# Nanobody swaps on a BON domain: a helix face and a strand edge

The site posed a mixed chemical problem. A helix offered small side chains among polar and charged ones, while a neighboring loop and strand exposed backbone groups that would need hydrogen-bond partners once covered. The target was a BON domain-containing protein from Pirellulales, and the binder was a 122-residue nanobody.

Target sequence: MNPSMERTGTISSNRVAEAARARLRNHPHPPIQEISCECDTEGRLVLRGRLPSYYLKQLAQTAVARLPGVEQVLNETEVVRRTV

Starting nanobody: QVQLQESGGGLVQAGGSLRLSCAASGTGGNYLWSGWYRQAPGKERELVASIDNGGEPEYADSVKGRFTISRDNAKNTVYLQMNSLKPEDTAVYYCAVLAPLRGRKGTSKRYWGQGTQVTVSS

Folding the sequences together gives this model.
Amino acid sequence: MNPSMERTGTISSNRVAEAARARLRNHPHPPIQEISCECDTEGRLVLRGRLPSYYLKQLAQTAVARLPGVEQVLNETEVVRRTV
Amino acid sequence: QVQLQESGGGLVQAGGSLRLSCAASGTGGNYLWSGWYRQAPGKERELVASIDNGGEPEYADSVKGRFTISRDNAKNTVYLQMNSLKPEDTAVYYCAVLAPLRGRKGTSKRYWGQGTQVTVSS
């Protein structure tokens, strides 16, 4: 049984997801560093996590979209505003 | 839905200049991000320059000070001014944009142009 051999497309997706995670981890805005990403079954790079503003939600998306292997992004991050 | 047309490539001697253009059509004009990539034979495609919605540019270290990205919103066009060209700049240059995909909530898609050849001879 060679399930790993059928991961050739998954291996490419994992490499892109690892590069995207590195971009997020190294992002200058700390909340973006906590955002996770992975490829879904449709080949989209899916972002998840919590962010304090819509501005940061947009920044997280553009940070990963700059990678040449990222063709589609699903942004599932939640904007959670702090109460005073 | 989005169509990108690059132009401005060609053959130039080292030290010369070229200006690439990328005209976008077929959308509501709502691009989140635009960029130029290049790919030399046998190498991976690399980001050369990008510009976001706010007009903030970003450049690869290898082109800083020589290349300038800009955007003309009235023409829906992104430019790459390439000065002081070197033989190692030889590649196919691709325009790309990121735009929301209608009908797929929360999803954005990258669209690519067909590419334009830049050849820098010594």

All structures and changes in binding came from computed models of the interface, and none was measured. Numbering ran sequentially along each chain, without an antibody scheme. A script chose the swaps, all in the binder, and each candidate was built on and compared with the incumbent, the best design so far.

## The helix face and the strand edge

The first swap was S50T in CDR2, where serine only grazed target R66. Predicted affinity rose sharply, and this candidate became the incumbent. T50 hydrogen-bonded to R66 and packed against it, so the added methyl group may have both filled space and steadied the hydroxyl.

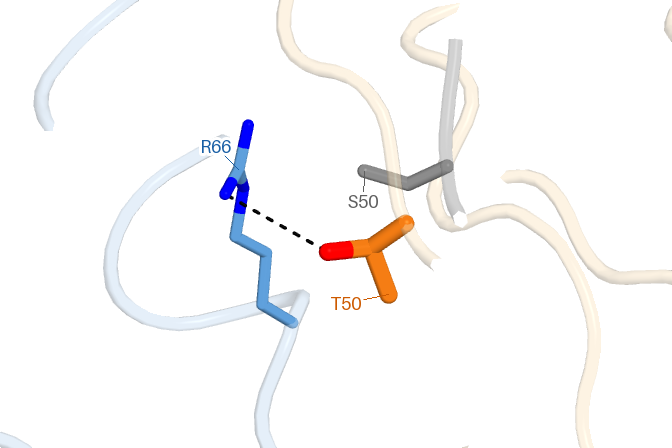
S50T beside target R66, with the old side chain gray, the new one orange and target residues blue. In every panel, a dashed line is a polar contact in that particular model; the description keeps to bonds found in a majority of the models.

S108A changed a CDR3 residue whose backbone paired with target V73. The candidate ranked far lower. Alanine kept that pairing, but neighboring binder T107 lost its hydrogen bond to target R44, suggesting a small shift in the loop.

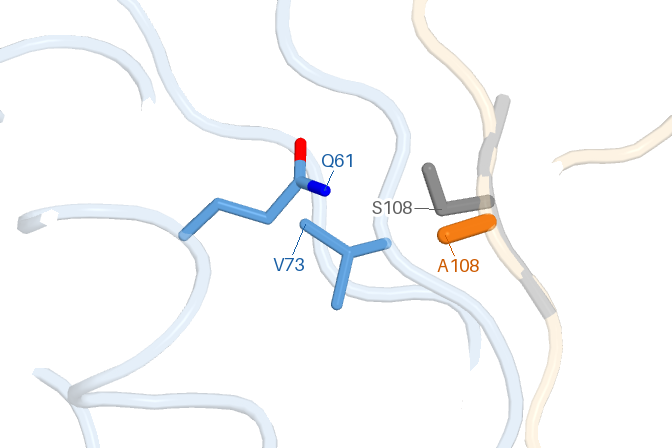
S108A with target Q61 and V73.

Y31I replaced a CDR1 tyrosine that had no steady contact with the target. It ranked worse. Isoleucine made none either, so the contacts did not explain the result.

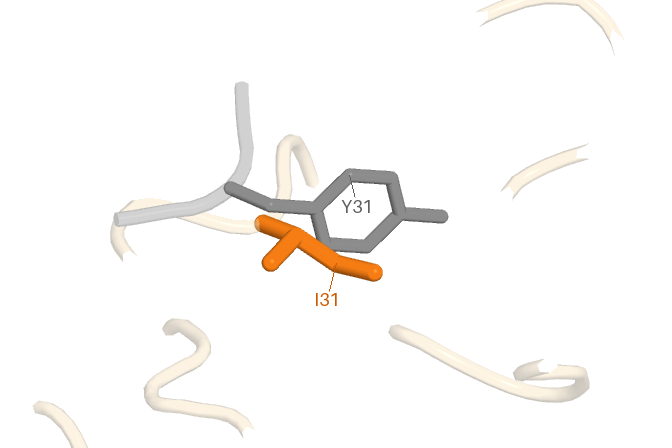
Y31I, with no target residue near enough to draw.

W33L, also in CDR1, replaced a tryptophan that by then only brushed target T62. The calculation favored it, and it was carried forward. L33 packed on target A65 and R66, probably fitting the helix more closely than the broad ring had. Binder E44 gained a salt bridge to target R15, while binder R104 and T107 lost their links to target E42 and R44.

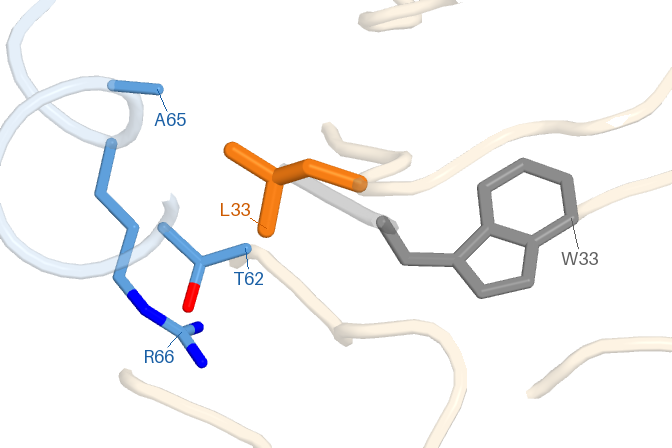
W33L with target T62, A65 and R66.

L98I altered a CDR3 leucine resting on target A65. It was a poorer predicted binder. Isoleucine still touched A65, but binder L33 no longer did, and binder D52 lost its salt bridge to target R66. Branching closer to the backbone may have disturbed the shared packing.

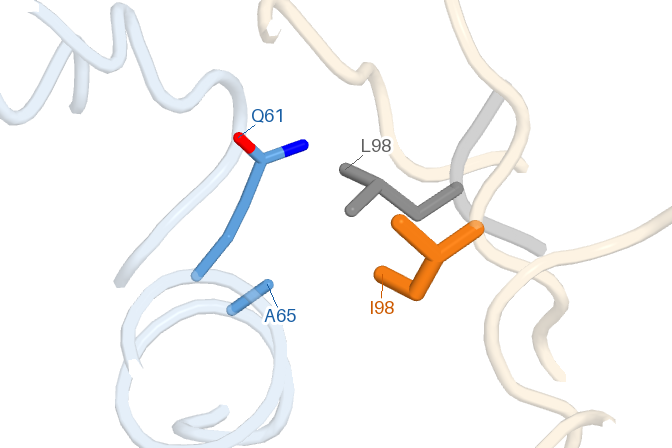
L98I with target Q61 and A65.

## CDR2 and the neighboring loops

One candidate combined T50S, G54Y and S108A. Beforehand, T50 hydrogen-bonded to target R66, G54 had no steady contact, and S108 bonded to target Q61 and the V73 backbone. It ranked higher and became the incumbent, with all three swaps retained. S50 bonded to R66 through side chain and backbone, A108 kept only the V73 pairing, and Y54 packed on target Y55, Q58 and L59. The new aromatic packing plausibly offset the other two swaps, each unfavorable in an earlier comparison, but G54Y was never tested alone.

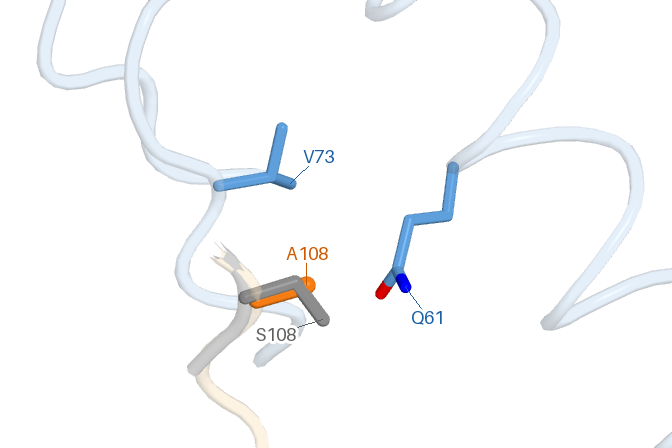
S108A, one swap in this candidate, with target Q61 and V73.

N53S, L98D and K105R came together. N53 had hydrogen-bonded to target Q58, L98 had packed on target A65, and K105 had grazed target L74. Predicted affinity fell steeply. S53 kept its bond, D98 scarcely reached A65, and R105 had no steady partner. A carboxylate at a nonpolar contact was a likely cost, though the swaps could not be separated.

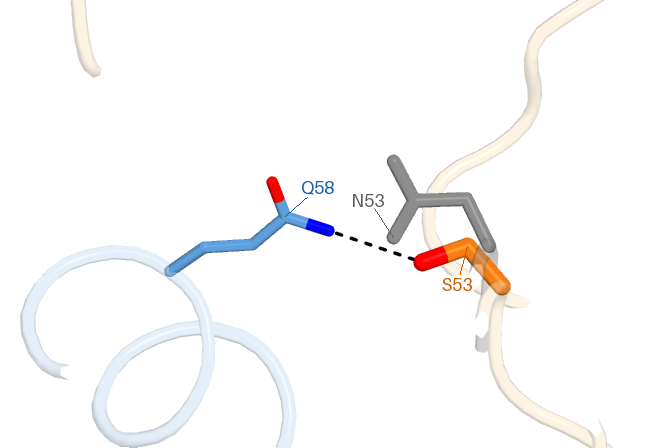
N53S beside target Q58.

The next combination was L33R, T107A and A108I. L33 had covered target T62, A65 and R66, T107 had rested on target Q72, and A108 had paired with target V73. This candidate ranked far worse, and the model could not place it reliably. Repulsion between R33 and target R66 was one possibility, and crowding at the strand was another.

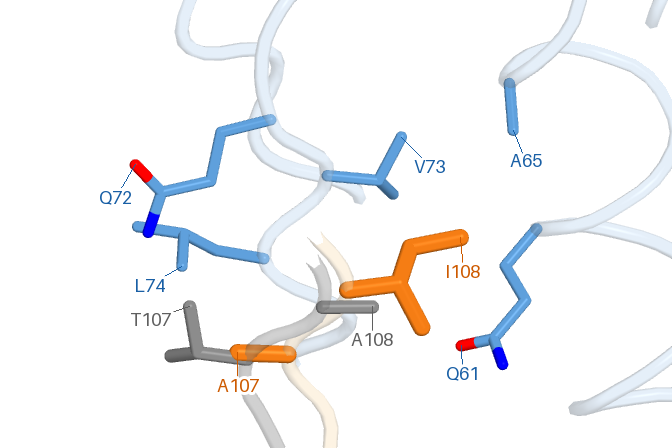
A108I and T107A with target Q61, A65, Q72, V73 and L74.

## The helix end and the loop beyond it

L33D, A108Y and R110K changed that same helix contact and strand pairing, plus a CDR3 arginine. R110 had hydrogen-bonded to the backbone of target A65, L67 and V70, and had paired with and packed on target E71. The ranking was essentially unchanged, and the incumbent stayed. K110 preserved these contacts, Y108 added packing on target Q61, and D33 formed a salt bridge with target R66 but left A65. Binder S50 and D52 lost their polar bonds to R66, so gains and losses may have cancelled.

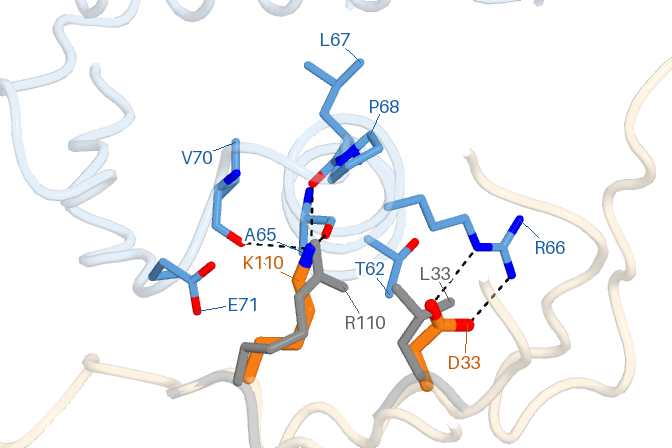
R110K and L33D with target T62, A65, R66 and the loop from L67 to E71.

L33S put a small polar residue where leucine had spanned target T62, A65 and R66. The calculation strongly disfavored it. Serine made no steady contact, and binder N53 lost its bond to target Q58. The side chain was probably too short to support this part of the interface.

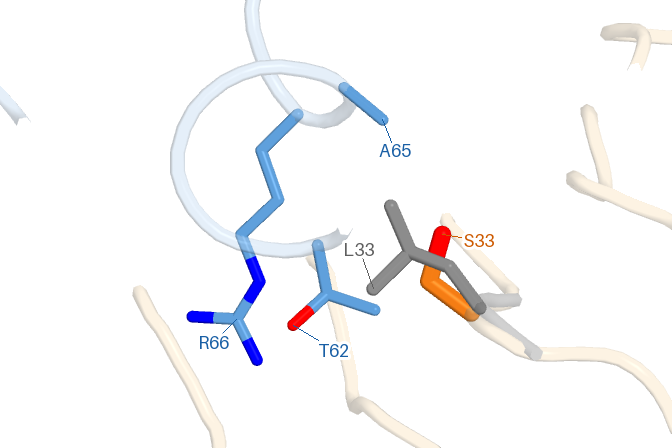
L33S with target T62, A65 and R66.

S50R replaced the serine hydrogen-bonded to target R66. It was a much poorer predicted binder. R50 reached the backbone of target T62 and packed on R66, but binder L33 and D52 lost their hold on R66, and binder Y54 left target L59. A long cation seemed to displace the groups around the target's own arginine.

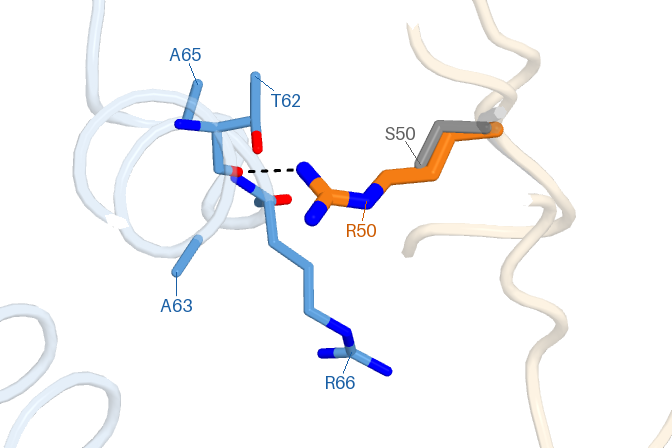
S50R with target T62, A63, A65 and R66.

## Contacts across the CDRs

L32V, N53F and G106D were made together. L32 had lightly touched target Q58, Q61 and T62, N53 had bonded to Q58, and G106 had paired with the backbone of target N75. The candidate ranked lower. V32 and D106 kept the earlier contacts, while F53 merely brushed Q58. The lost hydrogen bond may have mattered, as may the reduced backbone freedom at 106.

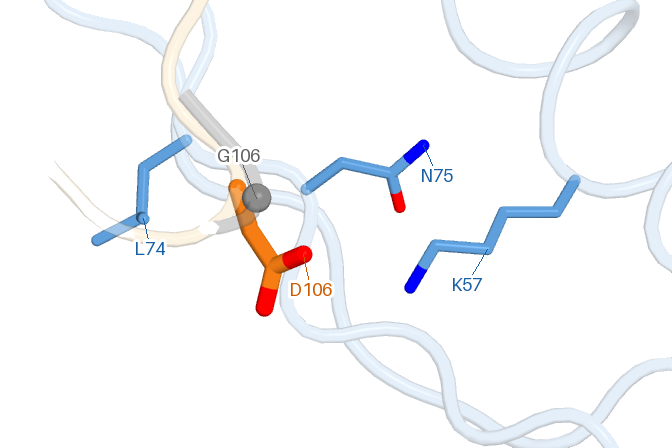
G106D with target K57, L74 and N75.

R110K was then tried alone, replacing the arginine that bonded to the backbone of target A65, L67 and V70. Predicted affinity held about level, and arginine stayed. Lysine made the same contacts, suggesting that either long cation could serve the carbonyl oxygens at the helix end.

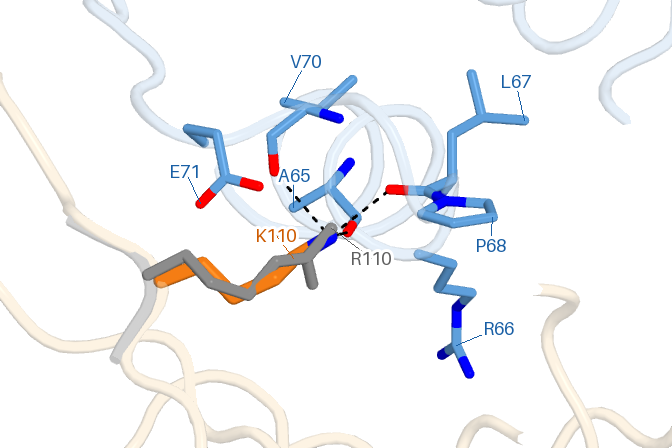
R110K with target A65, R66 and the loop from L67 to E71.

L98Y enlarged the side chain lying on target A65. It ranked worse. Tyrosine kept A65 and added packing and a hydrogen bond at target V73, but binder T107 and R110 lost their packing on target Q72 and E71. The ring may have gained its contacts by nudging CDR3 along the strand.

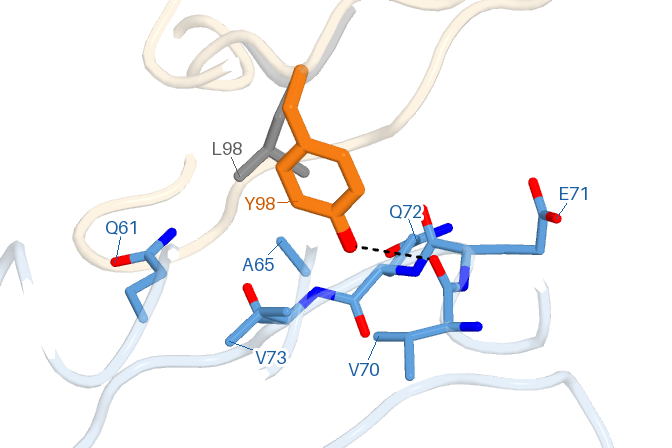
L98Y with target Q61, A65 and V70 through V73.

L33F placed a ring where leucine had touched target T62, A65 and R66. Predicted affinity dropped sharply. Phenylalanine kept A65 and R66 but missed T62, and binder S50 lost its backbone bond to R66. Together with the tryptophan result, this suggested a poor fit for rigid aromatics, although the contacts changed little for so large a fall.

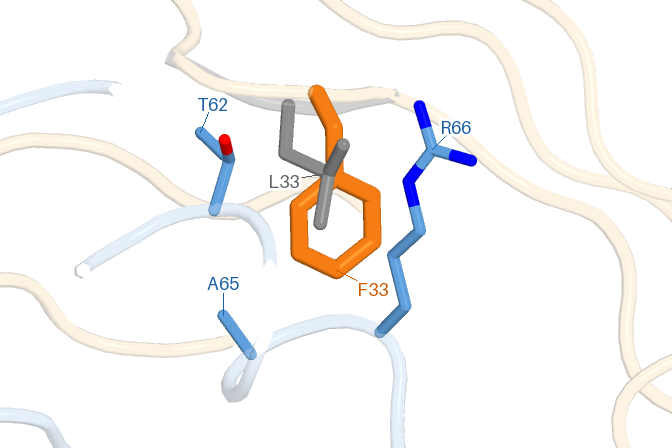
L33F with target T62, A65 and R66.

## CDR3 against the target backbone

R110E reversed the charge facing the backbone of target A65, L67 and V70. The candidate ranked far lower, and no dependable pose emerged. Glutamate could not donate hydrogen bonds to those carbonyls and was probably repelled by them and by nearby target E71.

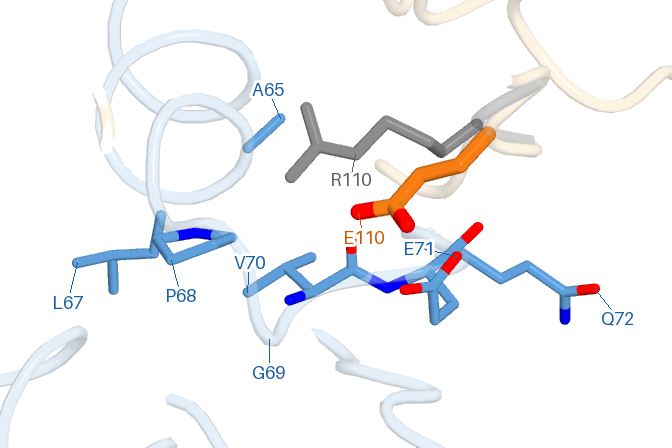
R110E laid onto the earlier design's pose, with target A65 and L67 through Q72.

R110L put a hydrocarbon in place of the same hydrogen-bonding arginine. The calculation disfavored it. Leucine packed on target V70 and kept the backbone pairing with target E71, but the side-chain hydrogen bonds were gone. Nonpolar packing apparently made up for only part of that loss.

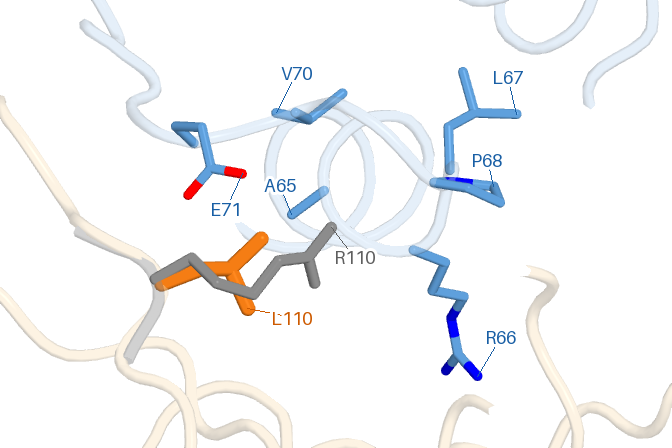
R110L with target A65, R66 and the loop from L67 to E71.

E56Q, T107V and R110Y formed another combination. The E56 backbone had bonded to target R66, T107 had packed on target Q72, and R110 had engaged the carbonyls at the helix end. It ranked much worse. Q56 kept its bond and V107 moved to target L74. Y110 bonded to target A65 but not L67 or V70, and binder Y37 lost packing on target R66 and P68. Removing the cation probably contributed, though no swap was isolated.

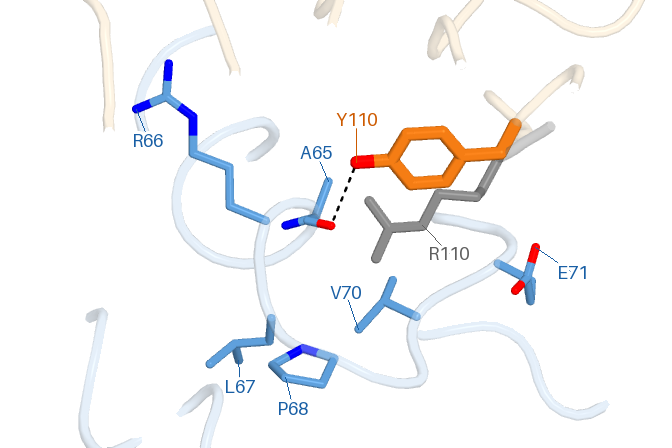
R110Y with target A65, R66 and the loop from L67 to E71.

## The assembled interface

The best design came from the sixth candidate and differed from the start by W33L, G54Y and S108A, with position 50 back at serine. It ranked far better than the start, and its predicted interface was confident.

Final nanobody: QVQLQESGGGLVQAGGSLRLSCAASGTGGNYLLSGWYRQAPGKERELVASIDNYGEPEYADSVKGRFTISRDNAKNTVYLQMNSLKPEDTAVYYCAVLAPLRGRKGTAKRYWGQGTQVTVSS

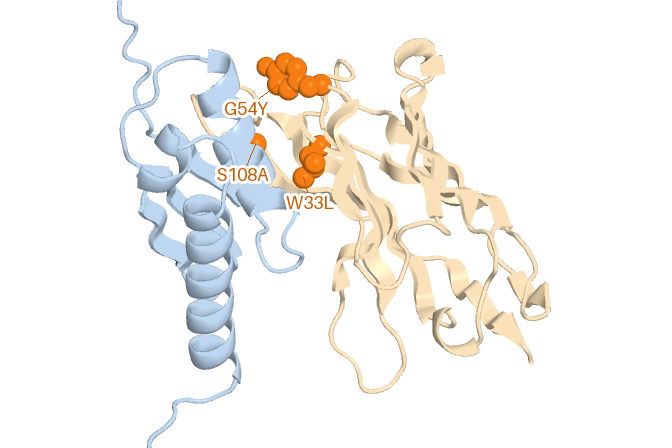
The final complex, with the target pale blue, the binder pale orange and side chains changed from the start as orange spheres.

The predictions favored surrounding target R66 with hydrogen-bonding groups from binder Y37, S50 and E56 and carboxylates from binder D52 and E58. Position 50 suited a small hydroxyl residue, with threonine ahead when compared alone. Leucine was preferred at binder positions 33 and 98, over target A65, though aspartate at 33 was tolerated in one combination. Binder Y54 and a polar residue at 53 covered the helix around target Q58, although neither was tested alone.

Along the strand, the favored designs paired the backbone of binder 106, 108 and 110 with target N75, V73 and E71, and placed arginine or lysine at 110 against the carbonyls. The calculation disfavored serine or aromatics at 33, arginine at 50, isoleucine or tyrosine at 98, and loss of the positive charge at 110.